# Mutating a helical minibinder against an ABM domain-containing protein

The target, an ABM domain-containing protein: MFLDHPIITATNSFTEPDRIERLTRVYGYAAALADQADNFVFIEKVAQIHDHKGTLIVFWHEAPSDAEKQYFVQAWASKVGDGSTNVEHEI

The starting binder, 84 residues long: HPTPFELLLAIAEVIIRFLRKLIEMKRNGEDPERIRRFRRLTRMFIDIFRDLLEEEIEHGGLSEREARRLRAYLRAFERILRAQ

Predicted complex (target, then binder):
Amino acid sequence: MFLDHPIITATNSFTEPDRIERLTRVYGYAAALADQADNFVFIEKVAQIHDHKGTLIVFWHEAPSDAEKQYFVQAWASKVGDGSTNVEHEI
Amino acid sequence: HPTPFELLLAIAEVIIRFLRKLIEMKRNGEDPERIRRFRRLTRMFIDIFRDLLEEEIEHGGLSEREARRLRAYLRAFERILRAQ
């Protein structure tokens, strides 16, 4: 279940628009975490991130607080715009 | 509407921010466990960047010059992280 590298599940589509959307989502993940870099307890708790066809699954080393979960989701949403992603949290 | 090159470059710039922070944590003598976890997170994004770069090269989404520039970023990331 836990991976050293997140499985960003691509569609099997090789079209440029699909690849651009995937790149945009990855940028959103990275930028959101970078914007929270000064909260290292929050960021250091994240073990892996999976993007499974519109559902973001965040795996944690330690149980996150409700505030930590909300900050992650809000930071991600602010980088990707109004594209909604369902977010699930696992330990 | 950003191009694949522009998006990969944007991701590379975020990775630079992670690497800079990692270097700062080590200089400041932060807790080794916190440094190790942040290093793993940084490693994760470098690996994602590599996989996405290879995918775009395979699909012809980058010019040869663009691919060379992004590969240079990747080599720099690997060198810097290895030194940490």

The site centred on a helical stretch of the target, with a hydrophobic face formed by I20, L23, V26, Y27, A30, L33 and A34 and extended by F40 and I43. Target R19 and R22 put positive charge at one end, while D35, D38, E44 and E62 made the other acidic. The binder laid two helices across this surface, with L7, I11, V14 and F18 reaching from the first and F38, L41, F45, I48 and L52 from the second.

All structures here were computed, and every verdict on binding comes from those predicted interfaces rather than from measurement. Each mutant was made from the best binder so far, called the reference, and compared with it.

## 1. R37→K and E55→Y

Once R37→K and E55→Y were in the sequence, predicted affinity was lower, and the starting binder remained the reference. Binder R37 had formed a salt bridge with target E62, and binder E55 with target R22. Lysine keeps the charge with less reach, while tyrosine gives it up. The mutant could not be placed reliably, so the cost of each is unknown.

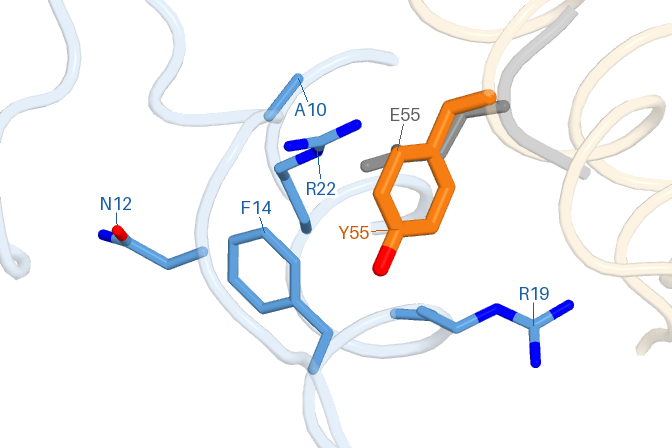
E55→Y near target F14, R19 and R22, with the old side chain gray, the new one orange and target residues blue. Dashes in these pictures mark polar contacts in a single prediction; the discussion ignores those that don't recur across predictions.

## 2. F18→Y and L52→I

The model suggested that F18→Y and L52→I left affinity lower than before, and neither was kept. Binder Y18 still lay against target L33 and A34 and added hydrogen bonding to the backbone of A30 and A34. But where binder L52 had reached target R22, L23 and V26, isoleucine reached only L23. The thinner packing may have outweighed the polar gain.

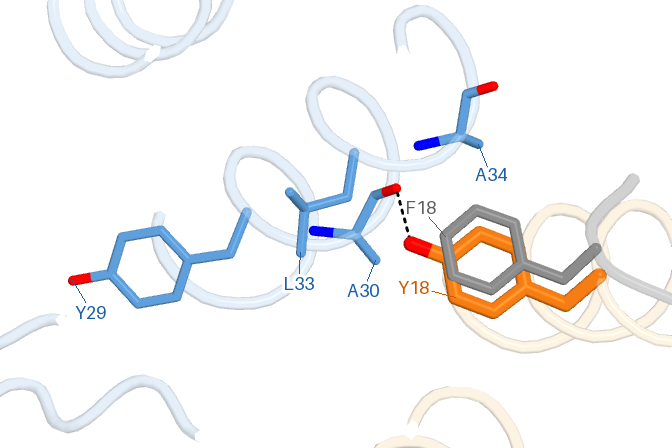
F18→Y beside target Y29, A30, L33 and A34.

## 3. L7→V and I48→L

L7→V with I48→L was predicted to make the binder hold the target less well, and the reference stood. Binder L7 had rested on target I20 and L23, and binder I48 on target H5, I8 and V26. Both swaps preserve hydrophobicity but alter length or branching, which may matter in a close fit. No dependable structure emerged to check this.

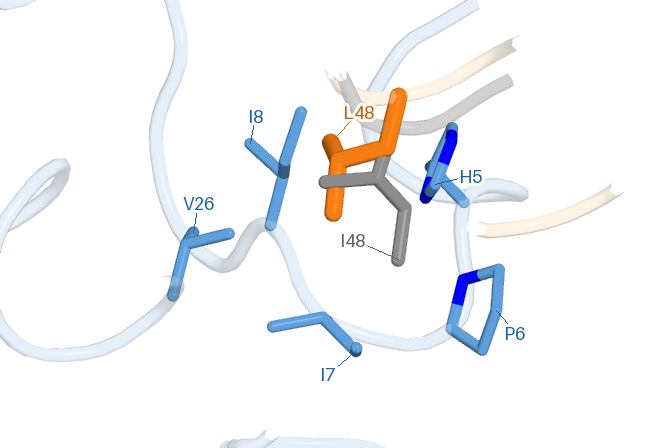
I48→L among target H5, P6, I7, I8 and V26.

## 4. V14→F and R34→H

With V14→F and R34→H in place, computed affinity fell, and both were dropped. Binder V14 had sat against target Y27, A30 and A31, where a phenyl ring may lack room. Histidine, short and mostly neutral, is also a poor substitute in binder R34's salt bridge to target E44. The binding mode was uncertain, leaving both explanations open.

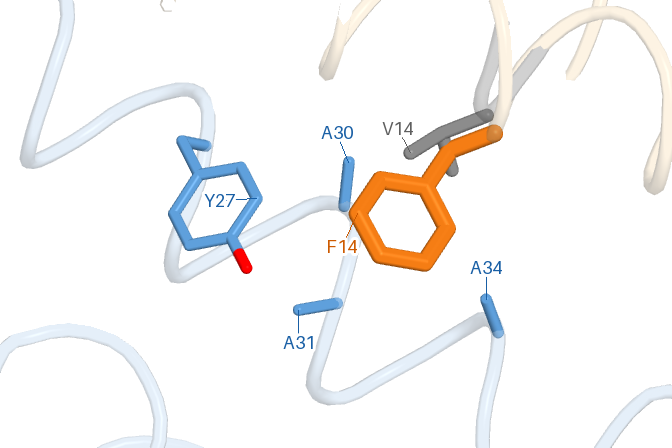
V14→F facing target Y27, A30, A31 and A34.

## 5. D47→S and E56→R

The model put affinity after D47→S and E56→R far below that of the reference, which was retained. Binder D47 had only grazed target H5, but binder E56 had lain against target L23 and formed a salt bridge with R19. Turning that attraction into repulsion is the likelier cause, although the complex was too uncertain to show it.

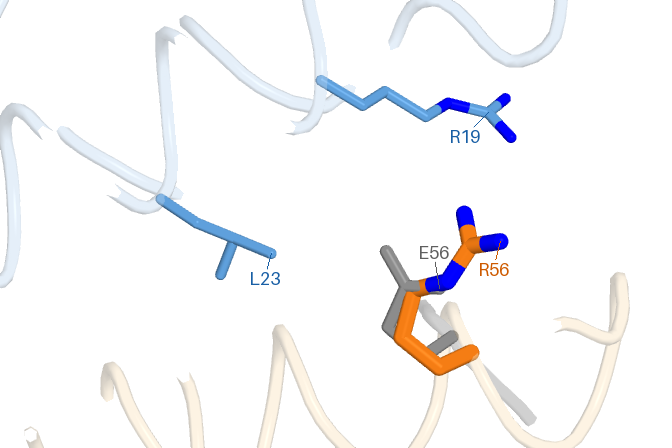
E56→R next to target R19 and L23.

## 6. L7→M, I11→W and F45→I

L7→M, I11→W and F45→I together weakened predicted binding and were discarded. All lay in the hydrophobic centre, with binder L7 on target I20 and L23, I11 on target V26 and Y27, and F45 on target Y29, A30 and L33. Adding bulk at 11 while removing it at 45 probably spoiled the fit, but no trustworthy arrangement was found.

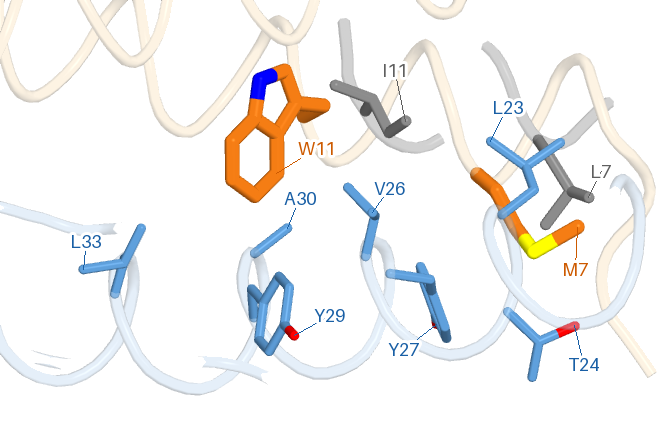
I11→W and L7→M with target L23, T24, V26, Y27 and A30.

## 7. V14→P and R34→K

After V14→P and R34→K, predicted affinity was about the same, so the reference did not change. Binder P14 touched target A30 and A31 but no longer Y27, and binder K34 kept the bridge to target E44 while losing F40. Proline usually strains a helix, so its tolerance here suggests that a compact side chain suits position 14.

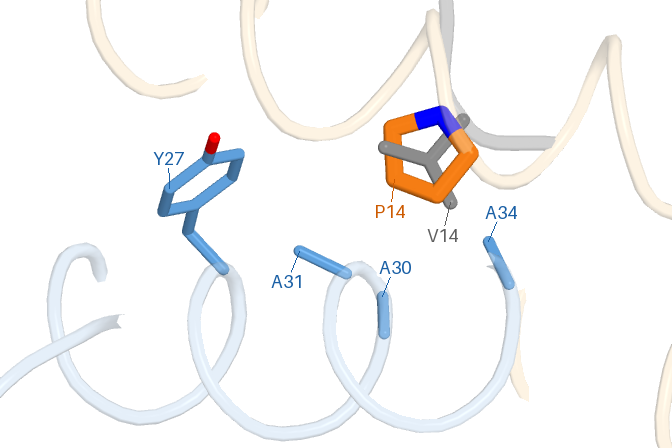
V14→P opposite target Y27, A30, A31 and A34.

## 8. F45→Y and L52→P

The model suggested that F45→Y and L52→P left affinity much lower, and neither was carried forward. Tyrosine adds a hydroxyl where binder F45 had met target Y29, A30 and L33, a largely nonpolar patch. Proline at 52 removes the leucine covering target L23 and V26 and may bend the second helix. Without a reliable complex, the effects could not be separated.

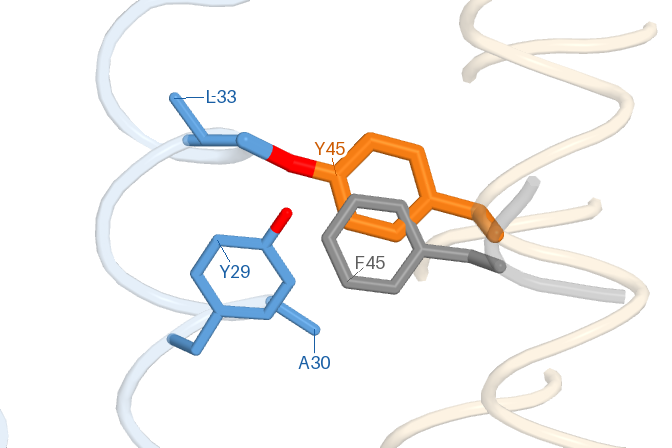
F45→Y against target Y29, A30 and L33.

## 9. L8→I, F38→L and F45→D

L8→I, F38→L and F45→D were predicted to make binding far worse and were rejected. Binder L8 had contacted target L23, and binder F38 target F40 and I43, and both positions stayed hydrophobic. Aspartate at 45, however, would bury a charge against target A30 and L33. That is the natural suspect, though the mutant had no well-defined placement.

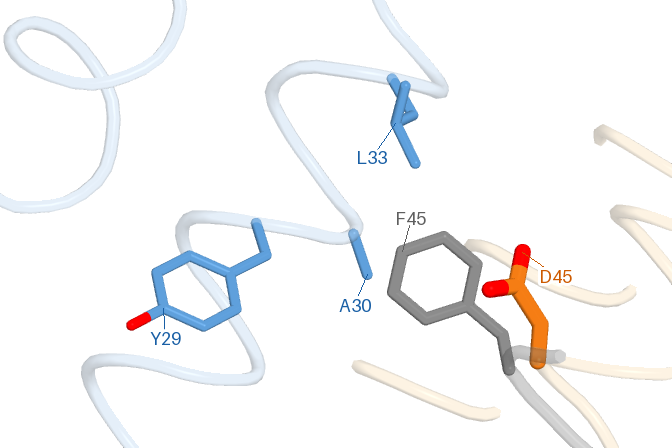
F45→D with target Y29, A30 and L33.

## 10. V14→S and M44→F

Once V14→S and M44→F were introduced, predicted affinity was higher, and this mutant became the reference. Binder M44 had merely brushed target I49, whereas phenylalanine settled against target P6 and Q48. Serine at 14 kept contact with target A30 and gave up Y27 and A31. The ring's added packing plausibly helped, with a small residue at 14 again fitting, but neither was tested alone.

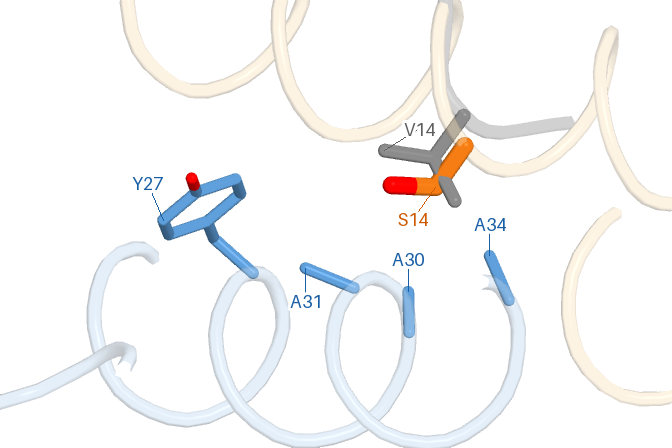
V14→S beside target Y27, A30, A31 and A34.

## 11. L9→V and F38→V

The model suggested that L9→V and F38→V raised affinity, and both entered the reference. Binder position 9 had no consistent target contact before or after. Binder F38, by then against target A37 and I43, gave way to a valine touching target E44. Binder F18 gained target I43 while losing A30, and binder I48 gained target I8. Removing the ring may have let the helices seat differently.

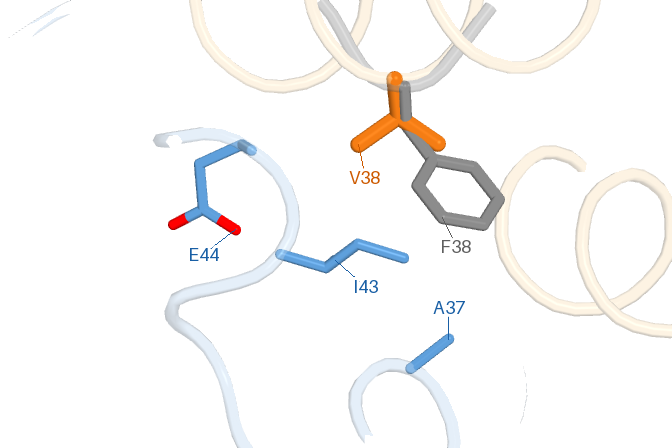
F38→V near target A37, I43 and E44.

## 12. R34→W and G61→Y

R34→W with G61→Y made predicted binding much worse, and the reference stayed. Binder W34 lay against target F40 and E44 but could not replace arginine's salt bridge. In a binder loop, Y61 leaned on target R19, which glycine had hardly reached. Meanwhile binder F44 lost target Q48 and I49, and binder E55 lost its packing against target R19. The new aromatic contacts apparently did not repay these losses.

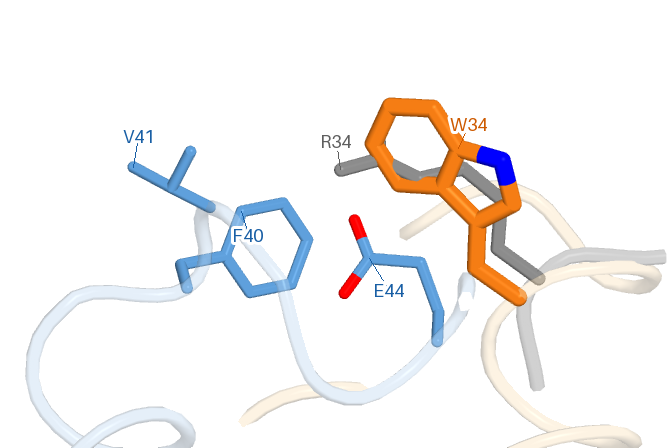
R34→W alongside target F40, V41 and E44.

## 13. A10→G, K21→A and E30→L

With A10→G, K21→A and E30→L in the sequence, predicted affinity was far higher, giving a new reference. Binder K21 had touched target A37, and alanine met both A37 and F40. Loop residue E30 had lacked a regular partner, but leucine also reached target F40. Glycine at 10 nearly let go of target Y27, while binder L7 gained target T24 and Y27 and lost I20. Nonpolar cover for target F40 is an attractive explanation, though the credit belongs to the set.

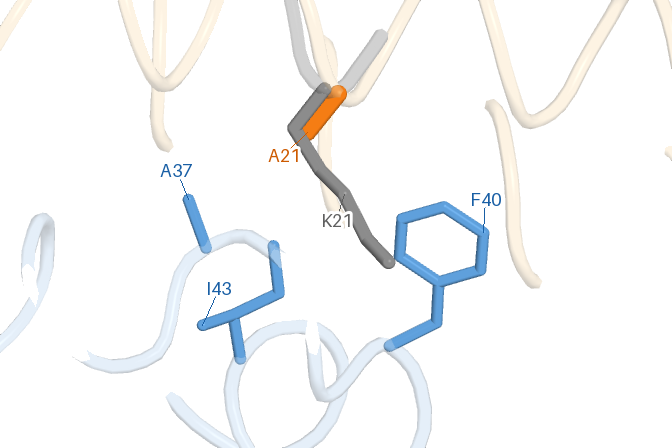
K21→A with target A37, F40 and I43.

## 14. L7→Y, R34→N and V38→R

The model suggested that L7→Y, R34→N and V38→R lowered affinity sharply, and none was kept. Tyrosine may have crowded binder L7's seat among target L23, T24 and Y27. Asparagine removed the charge paired with target E44, and arginine put a long charged chain where binder V38 had met target I43 and E44. The prediction gave no clear complex in which to tell these apart.

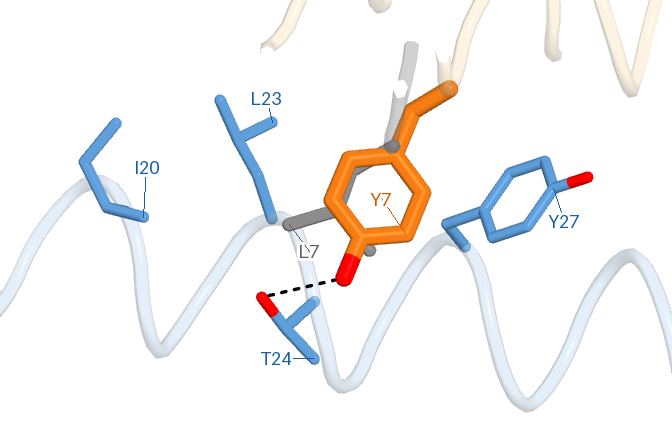
L7→Y among target I20, L23, T24 and Y27.

## 15. R17→Y, L52→P and E56→R

R17→Y, L52→P and E56→R were predicted to leave the binder far weaker, so the reference held. Binder R17 had formed a salt bridge with target D35, and binder E56 with target R19. Neither replacement can do so, and proline again threatened the helix over target L23 and V26. Any of these might explain why the mutant could not be positioned with confidence.

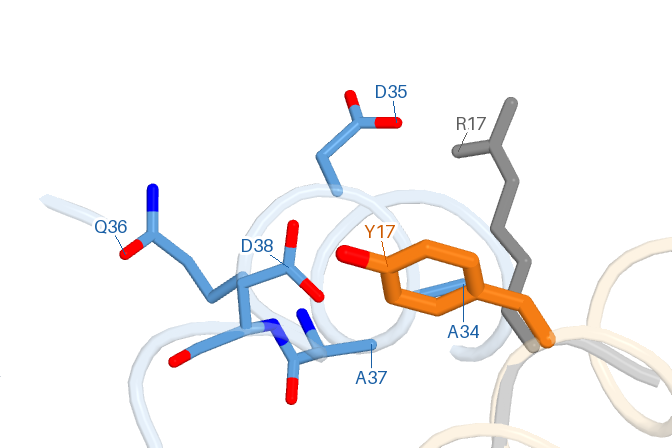
R17→Y near target A34, D35 and D38, with the mutant laid onto the earlier design's pose.

## 16. P4→Y, V38→Y and F44→R

Once P4→Y, V38→Y and F44→R were made, computed affinity was much lower, and they were set aside. Binder Y4 extended proline's contacts with target I20 and L23 to E16 and R19, hydrogen bonding to the latter. Binder Y38 met target F40, I43 and the backbone of A37. But arginine at 44 abandoned target P6, Q48 and I49, only skimming L3 and H5, and binder R37 lost its bridge to target E62. Those losses probably dominated.

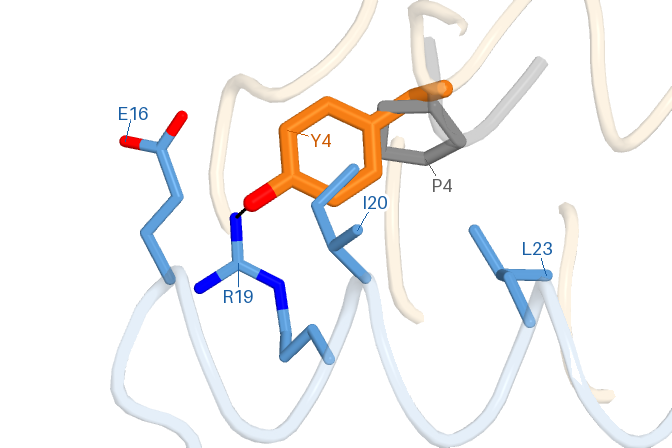
P4→Y beside target E16, R19, I20 and L23.

## 17. R34→K, F44→W and E56→D

The model suggested that R34→K, F44→W and E56→D reduced affinity, and the reference was unchanged. Binder K34 touched target E44, this time without a salt bridge. Binder W44 kept target Q48 but traded P6 and I49 for H5. Binder D56 still paired with target R19 but no longer reached L23, and binder L30 lost target F40. Similar chemistry seemed insufficient without the same shape and reach.

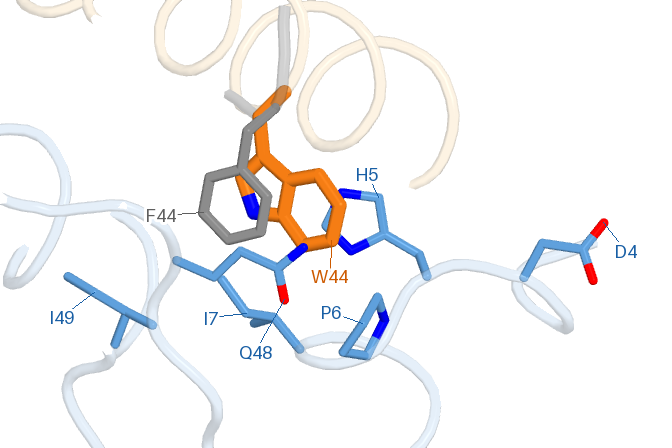
F44→W with target H5, P6, Q48 and I49.

## 18. E24→W and E56→N

E24→W with E56→N was predicted to make the binder bind less well, and both were dropped. Binder W24 touched target F40 as glutamate had, but binder M25 and L30 lost that ring, perhaps displaced by the indole. Binder N56 replaced the salt bridge to target R19 with a hydrogen bond and lost L23. Either change could account for the decline.

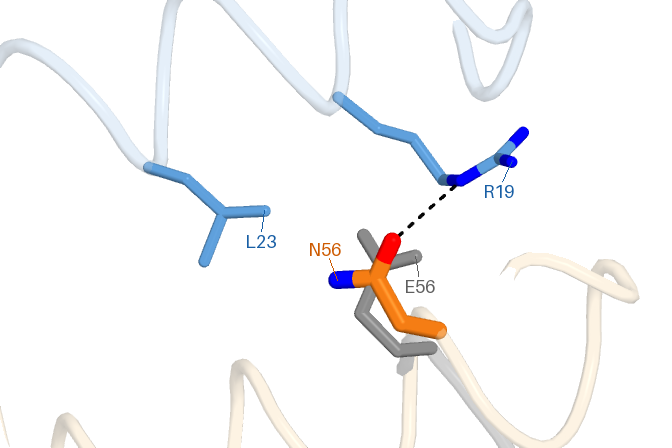
E56→N facing target R19 and L23.

## 19. L7→I and I11→L

With L7→I and I11→L in place, predicted affinity was lower, and the reference was kept. Binder I7 retained target L23 and Y27 but lost T24, while binder L11 retained target V26 but lost Y27. Binder S14's hydrogen bond to the backbone of target A31 also disappeared. Because the swap changed only branching, the first helix appears to depend on precise shape here.

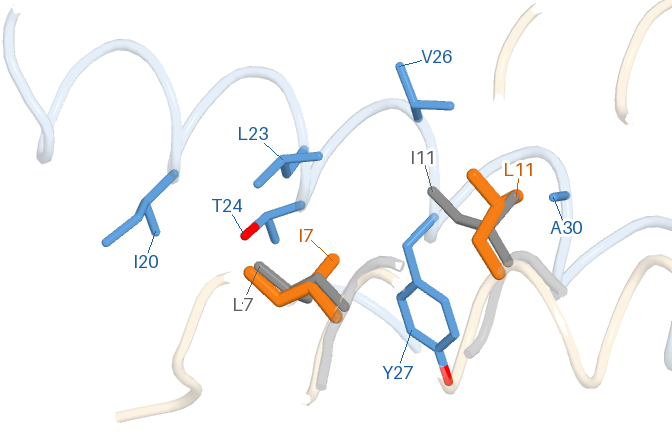
L7→I and I11→L against target L23, T24, V26 and Y27.

## The final design

The best binder overall was mutant 13: HPTPFELLVGIAESIIRFLRALIEMKRNGLDPERIRRVRRLTRFFIDIFRDLLEEEIEHGGLSEREARRLRAYLRAFERILRAQ

It carried L9→V, A10→G, V14→S, K21→A, E30→L, F38→V and M44→F. Its interface was modelled with confidence, and its predicted binding was far better than that of the starting binder.

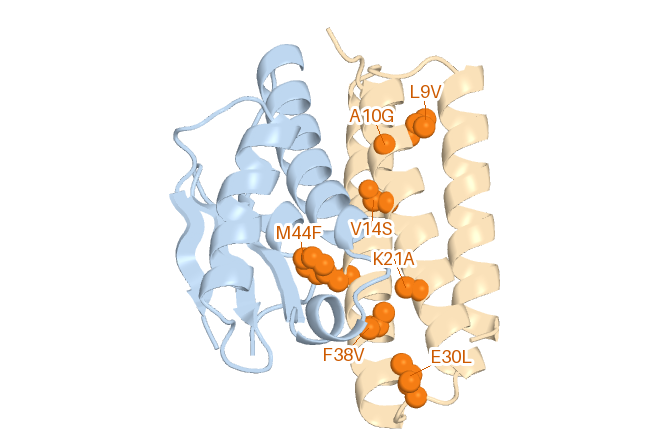
The whole final complex, with the target pale blue, the binder pale orange and side chains that differ from the start as orange spheres.

## What this target wants

Since mutations always came in groups, preferences at single positions are inferences. The predictions favored a closely fitted hydrophobic centre, with binder L7, I11, F18, F45 and L52 covering the target helix from L23 to A34. Binder position 14 suited a compact residue, such as serine against target A30 and A31. At the margins, they favored phenylalanine at binder 44 for target P6, Q48 and I49, valine at 38 beside target I43 and E44, and nonpolar A21, M25 and L30 around target F40.

They also favored complementary charges with enough reach: binder R17, R34 and R37 for target D35, E44 and E62, and binder E55 and E56 for target R22 and R19. They argued against positive charge facing target R19, charge at binder 44 or 45, proline at 52, and large rings at 7, 11 or 14. Even conservative swaps in the centre tended to lower predicted affinity, and new contacts did not appear to help when established packing or salt bridges were lost with them.